Student: How does a binder grip a patch where oily and aromatic side chains lie among charged ones? The target is a DUF2384 domain-containing protein from Legionella, and the binder is a nanobody.

Target sequence: MQTNIRSLQSIPDEVVWKSLTNLVERFDLKESEARILMGDMPRSTYTSHKAKLNRDQKERVSYLLGIYKSLRILFEDGEQARTWINRKNDLPPFKGLTPKEYMLEGGMVRLADVRKFLDFWRGY

Starting nanobody: DVQLQESGGGLVQAGGSLRLSCAASGSIDSFRVTGWWRQAPGKEREFVARITRSGSIALADSVKGRFTISIDSAENTLALQMNRLKPEDTAVYYCFAIGSGEYWGQGTQVTVSS

Folding the sequences together gives this model.
């Protein structure tokens, strides 16, 4: 999936679902956490893995993919990259929260904040 | 296993200069990101500067034009040149790096007297 959000609407739903499934595995997310990150997705919709996805949901997956890709670039150790969202972070904007907690407490803006934090450290 | 050690802190009069150094136990060139943060008494730790392996530099607005960050590969150090120091620059300065994980030094005190 490209980092350019402008092409999101052309991506087939099945590709987005596969990406979400991989992200859930990579980040070791609980079902409840994944549904919250997808904008409070109903459980039946989530477990289907075939439901039509709206633009907001595709955008959320795009942010999560960008976060994962940034972590893989920043951290040579894949375990360090995958577990970063579960480590407490004293830096703004987290201020003691884990990045996962930070994202779970808010909407899409919080996903964008984490993406921007990582992009800043990458130098993009 | 990676250790970072700051040096070069001290007391300086306003308008003066200091050069901080950060030595790494491994190769400084192996880190994807290196940089500096600072913390004044009673305040949150704040960003100062970072440099990426590709040479991309970012500085906090409060230090732009006064501070310079660089890597000295030959000395295996990260440096922060601090010019035209102000009392508000008084803080403990921490070296920071990202490589296999996140690493922090123990900090060095910089005190700028008026």
């Amino acid at each position: 999936m490209q980092t350019n959000i402008r092409s999101l609407q052309s991506i087939p739903d099945e590709v987005v679902w596969k990406s979400l499934t991989n992200l859930v595995e990579r980040f070791d997310l609980k079902e409840s956490e994944a549904r919250i990150l997808m904008g409070d997705m109903p459980r039946s919709t989530y477990t289907s893995h075939k439901a039509k996805l709206n633009r907001d949901q595709k955008e959320r997956v795009s942010y999560l993919l960008g976060i994962y890709k940034s972590l893989r670039i920043l951290f040579e150790d894949g375990e360090q990259a995958r577990t970063w969202i579960n480590r407490k972070n004293d830096l703004p904007p987290f201020k003691g929260l884990t990045p996962k907690e930070y994202m779970l407490e808010g909407g899409m803006v919080r996903l964008a904040d984490v993406r921007k934090f990582l992009d800043f450290w990458r130098g993009y | 296993d990676v250790q970072l050690q700051e040096s070069g802190g001290g007391l300086v009069q306003a308008g003066g200069s200091l050069r901080l150094s950060c030595a790494a136990s491994g190769s400084i060139d192996s880190f994807r990101v290196t940089g500096w943060w600072r913390q004044a008494p009673g305040k949150e730790r704040e960003f100062v500067a970072r440099i990426t392996r590709s040479g991309s530099i970012a500085l906090a607005d409060s230090v732009k034009g006064r501070f310079t960050i660089s890597i000295d590969s030959a000395e295996n150090t990260l440096a922060l040149q601090m010019n035209r120091l102000k009392p508000e620059d008084t803080a403990v300065y921490y070296c920071f790096a990202i490589g296999s994980g996140e690493y922090w030094g123990q900090g060095t005190q910089v005190t700028v007297s008026s």

Tutor: It has to cover the oily groups while leaving nearby charges either paired or in water. All the structures and outcomes we discuss come from computation, not measurement. Numbering runs sequentially along each chain, with no antibody scheme. Every swap is made in the binder and judged against the template, meaning the best design so far.

Student: In CDR1, R32 hydrogen-bonds to the backbone of the target's I73 and rests on its L74, while V33 lies against its W121. What would you expect from R32Y with V33F?

Tutor: Expect weaker binding, likely. The model finds no convincing pose, so there are no new contacts to read. Two aromatic rings may crowd this spot, but either swap could be responsible. The starting design remains the template.

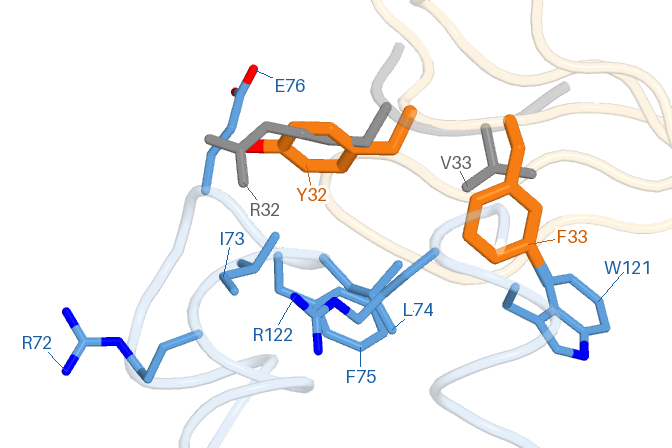
R32Y and V33F beside the target's I73, L74, W121 and R122, with old side chains gray, new ones orange and target residues blue. The close-ups each come from a single predicted structure, whose polar contacts are dashed; the discussion ignores those that don't recur across predictions.

Student: In CDR2, S54 makes no lasting contact and S56 grazes the target's G123. With S54G and S56G, would the complex be more or less stable?

Tutor: About equally stable, by prediction. Neither glycine holds on to the target, and the serines probably contribute little. The template stands.

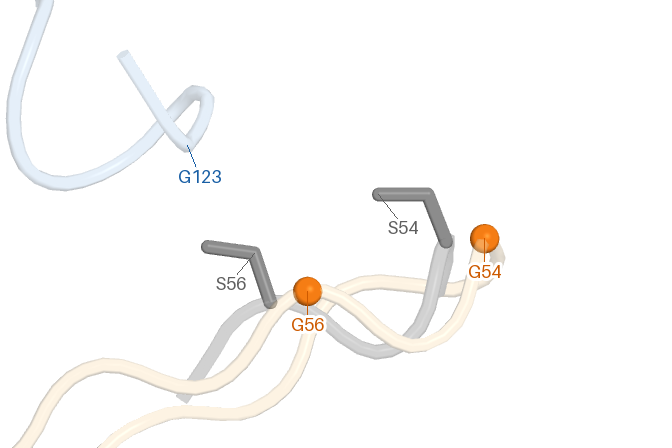
S54G and S56G, shown with the target's G123.

Student: I98 in CDR3 sits against the target's L74 and F75. Does I98R reduce the predicted affinity?

Tutor: Yes, it seems to decrease, and the binder has no reliable placement. Arginine presumably brings a charge into an oily spot where it is costly to shed water. I98 stays.

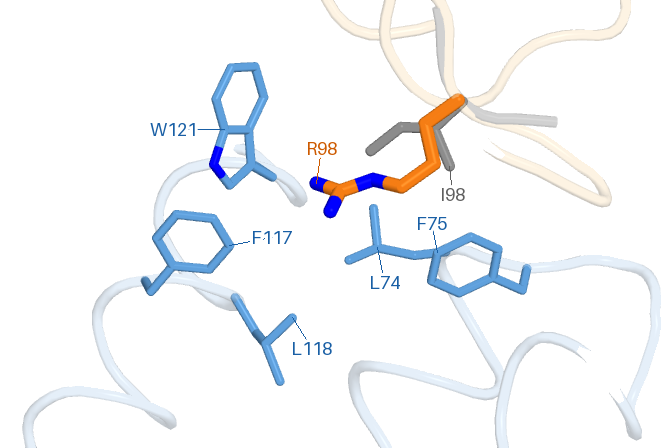
I98R laid onto the earlier design's pose, among the target's L74, F75, F117, L118 and W121.

Student: S30 brushes the target's E76. R50 lies on the target's F120 and W121 and hydrogen-bonds to the F120 backbone. Would S30T with R50G make the binder better?

Tutor: Probably not; it looks worse in the prediction, with no dependable pose. Glycine removes the whole side chain that makes R50's contacts, which is the likelier cause, though S30T is not cleared. Neither is kept.

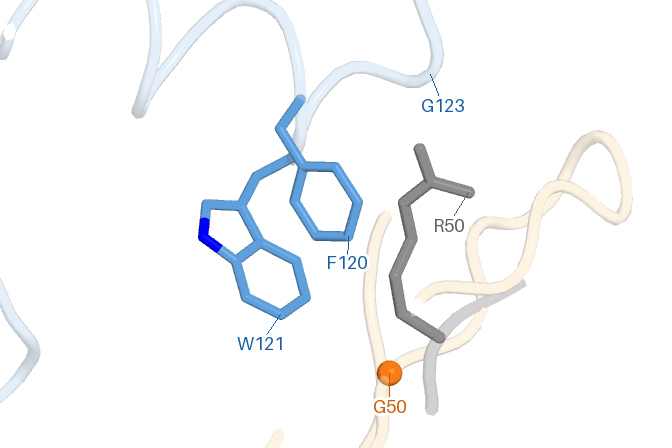
R50G near the target's F120, W121 and G123.

Student: V33 touches the target's W121, and G101 in CDR3 only skims its F75 and Q80. Does V33A with G101R sacrifice predicted binding strength?

Tutor: No, computed strength improves greatly, and this becomes the template. A33 still meets W121, while R101 lies along the target's Q80 and R87. Elsewhere, the binder's R45, R50 and I98 gain contact with the target's L91, G123 and W121 respectively, while F47 leaves W121 and E102 stops resting on F75. Arginine's long chain may add enough packing to outweigh the like charge of R87, but the two swaps share the credit.

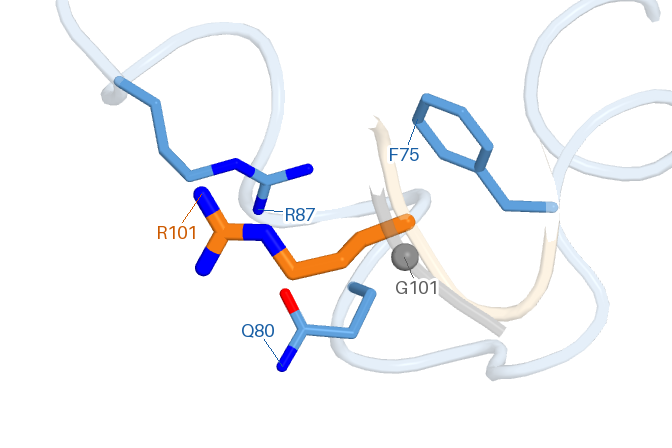
G101R beside the target's F75, Q80 and R87.

Student: So R101 touches the target's Q80 and R87, and S54 still has no steady partner. Can you tell me how binding shifts, if at all, with S54D and R101S?

Tutor: The prediction shifts downward. S101 touches and hydrogen-bonds to Q80 but no longer reaches R87, and D54 finds no partner. Removing the like charge brings no net gain here, so arginine's reach may matter more. We keep the template.

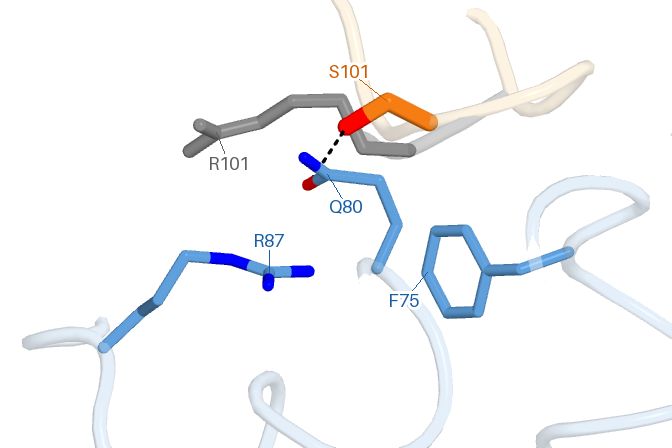
R101S with the target's F75, Q80 and R87.

Student: R32 now rests on the target's I73 and L74, still bonding to the I73 backbone. G99 shares a backbone hydrogen bond with the target's E76. What would you expect from R32Y with G99Y?

Tutor: Expect stronger binding, probably, and both swaps enter the template. Y32 covers I73, L74 and the target's R122, and hydrogen-bonds to the R122 backbone. Y99 keeps the backbone bond and adds packing on E76. The rings plausibly bury enough surface to offset contacts lost between A33 and the target's W121, and from R50 and A58 to its F120. This also casts suspicion on V33F in the earlier pairing, although the background differs.

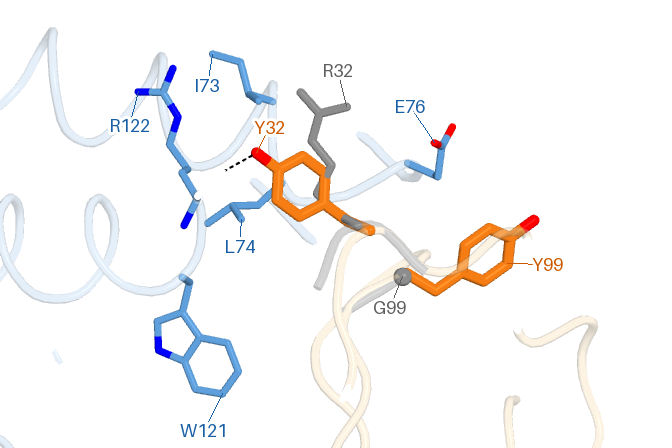
R32Y and G99Y around the target's I73, L74, E76 and R122.

Student: Y32 spans the target's I73, L74 and R122, and Y99 leans on its E76. With Y32R and Y99L, would the complex be more or less stable?

Tutor: Less stable, the model says. R32 bonds to the I73 backbone and touches L74, but misses R122. L99 keeps both kinds of contact with E76. That hints at position 32 as the cause without isolating it. Both tyrosines stay.

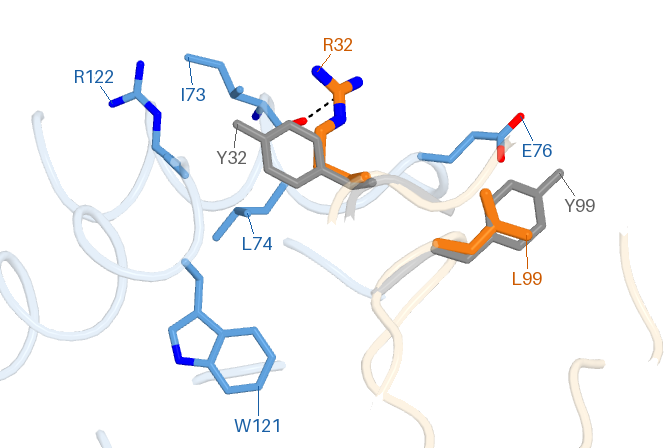
Y32R and Y99L around the target's I73, L74, E76 and R122.

Student: A33 now makes only glancing contact with the target's W121. Does A33Q reduce the predicted affinity?

Tutor: No, it seems to increase, giving a new template. Q33 hydrogen-bonds to the W121 backbone, and the binder's W37 gains contact with the target's F120. This swap comes alone, so it earns the credit. A flexible side chain with an amide tip can probably satisfy a backbone group in a way that alanine, valine and phenylalanine side chains cannot.

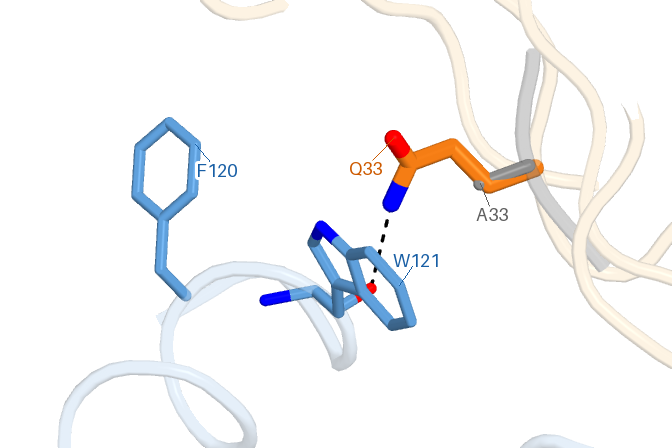
A33Q next to the target's F120 and W121.

Student: Y32 covers the target's I73, L74 and R122, and R101 lies along its Q80 and R87. Would Y32R with R101S make the binder better?

Tutor: Probably not; it looks far worse in the prediction, and no trustworthy pose emerges. Each swap has already appeared in a weaker design, and together they may loosen both CDR1 and CDR3. The template is unchanged.

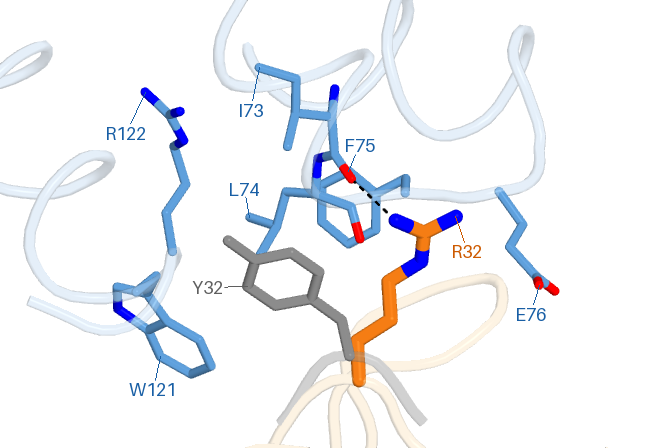
Y32R near the target's I73, L74 and R122.

Student: Neither S54 nor S56 has a steady partner in this template. Does S54D with S56N sacrifice predicted binding strength?

Tutor: No, computed strength is preserved, though without a gain the template stays. D54 remains unengaged and N56 just brushes the target's G123. Since S54D seems harmless here, R101S probably explains the decline when those two were paired.

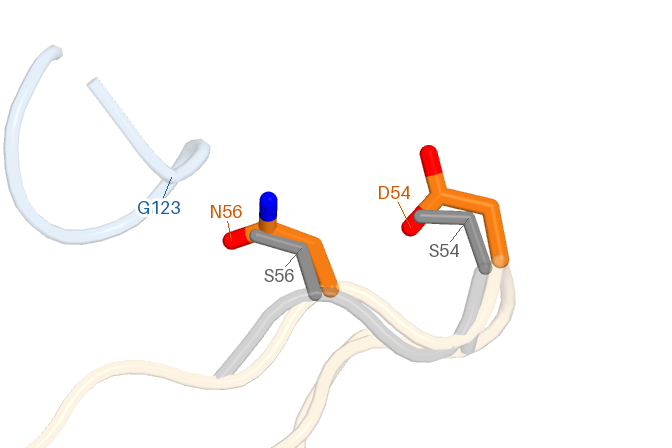
S54D and S56N, shown with the target's G123.

Student: Take Y32, on the target's I73, L74 and R122, and Y99, on its E76. How does binding shift, if at all, with Y32V and Y99K?

Tutor: It shifts downward in the model. V32 touches E76 in place of those three residues. K99 keeps the backbone bond and forms a salt bridge with E76, while the binder's F96 loses the target's W121. The ion pair apparently cannot repay the lost packing, so neither swap is kept.

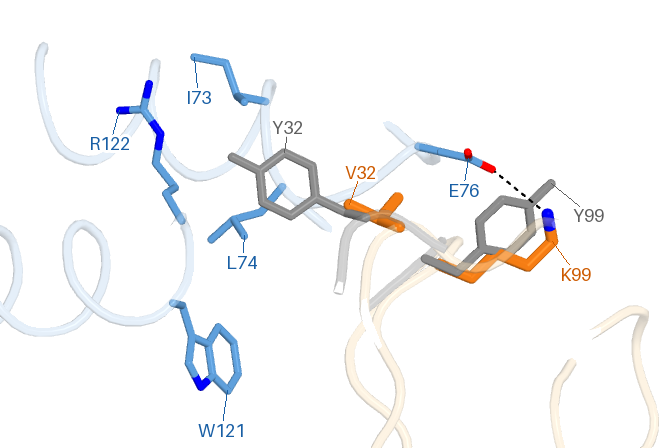
Y32V and Y99K around the target's I73, L74, E76 and R122.

Student: S100 lightly touches the target's F75, E76, D77 and Q80. E102 now forms a salt bridge with the target's R87 and rests on its W121. What would you expect from S100T with E102D?

Tutor: Expect much weaker binding, likely, with no credible pose. Both swaps look conservative, but aspartate may be too short to bridge to R87, and threonine's extra methyl may crowd the loop. Their effects cannot be separated, and the template holds.

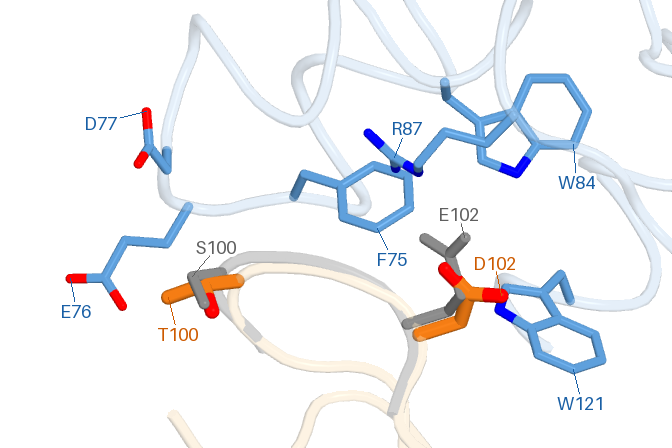
S100T and E102D among the target's F75, E76, D77, R87 and W121.

Student: I98 nestles against the target's L74, F75 and W121, and R101 against its Q80 and R87. With I98Y and R101Y, would the complex be more or less stable?

Tutor: Far less stable, by prediction, and the model cannot settle on a pose. Tyrosine may be too bulky or polar for isoleucine's niche, though R101Y could also contribute. Both are dropped.

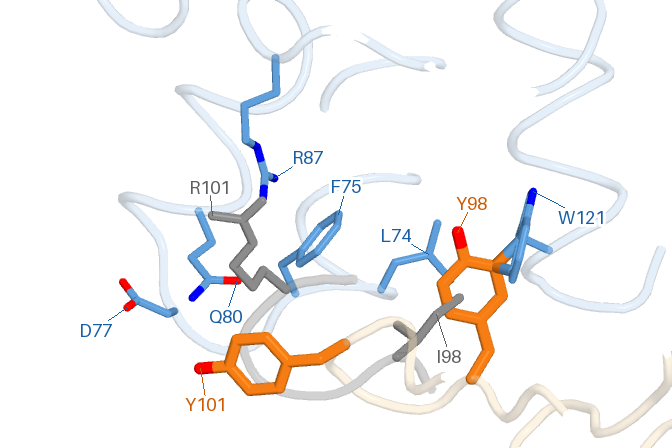
I98Y and R101Y near the target's L74, F75, Q80, R87 and W121.

Student: Y99 packs against the target's E76, and their backbones share a hydrogen bond. Does Y99R reduce the predicted affinity?

Tutor: Yes, it seems to decrease sharply. Yet R99 keeps both the bond and the packing, so the contacts do not explain the drop. A nearby acid evidently does not guarantee that a positive charge helps. Y99 stays.

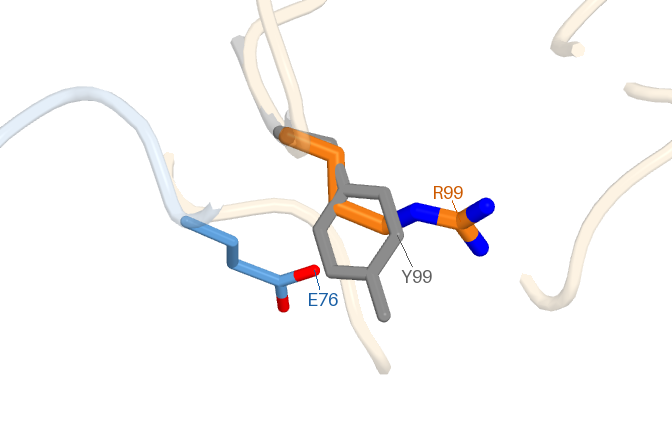
Y99R beside the target's E76.

Student: Y32 lies on the target's I73, L74 and R122 and bonds to the R122 backbone, while R53 just grazes its E76. Would Y32F with R53N make the binder better?

Tutor: Probably not; the prediction looks unchanged, and the template stays. F32 covers the same three residues without the hydrogen bond, and N53 has no steady contact. This suggests that the ring at 32 matters more than its hydroxyl.

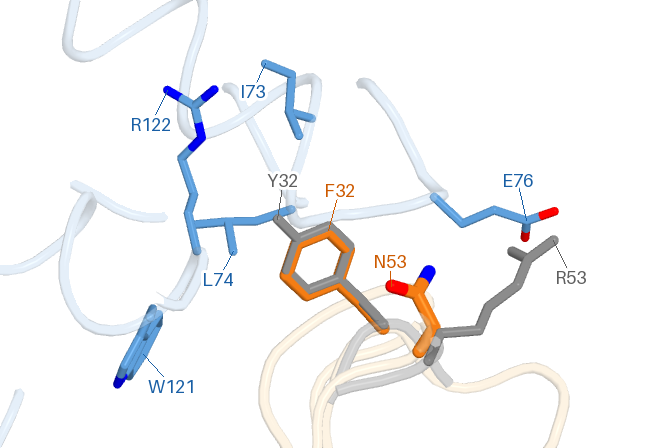
Y32F and R53N, shown with the target's I73, L74, E76 and R122.

Student: Which design comes out best overall?

Tutor: The one carrying R32Y, V33Q, G99Y and G101R. It is predicted to bind far better than the start, with a confidently modelled interface.

Final sequence: DVQLQESGGGLVQAGGSLRLSCAASGSIDSFYQTGWWRQAPGKEREFVARITRSGSIALADSVKGRFTISIDSAENTLALQMNRLKPEDTAVYYCFAIYSREYWGQGTQVTVSS

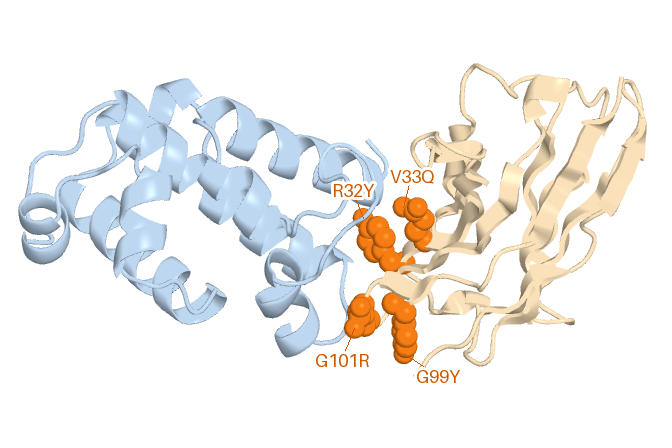
The final complex, with the target pale blue, the binder pale orange and side chains that differ from the start as orange spheres.

Student: What does this target want from a binder?

Tutor: The predictions favor nonpolar cover for its L74, F75, L91, F120 and W121, supplied by the binder's I98 and F96 and the framework's W37, F47 and W104. They favor an aromatic ring at binder position 32 across the target's I73, L74 and R122, glutamine at 33 reaching the W121 backbone, and tyrosine at 99 against E76. Long side chains suit the region around the target's R87, with arginine at 101 for packing and glutamate at 102 for a salt bridge. The binder's E44 also pairs with the target's K95, and R50 bonds to the G123 backbone.

Binder positions 54 and 56, and probably 53, look tolerant. The predictions argue against arginine at 98 or 99 and, less directly because those swaps come in pairs, against bulky rings at 33 or 98, lysine at 99, losing the ring at 32, and shortening 50, 101 or 102.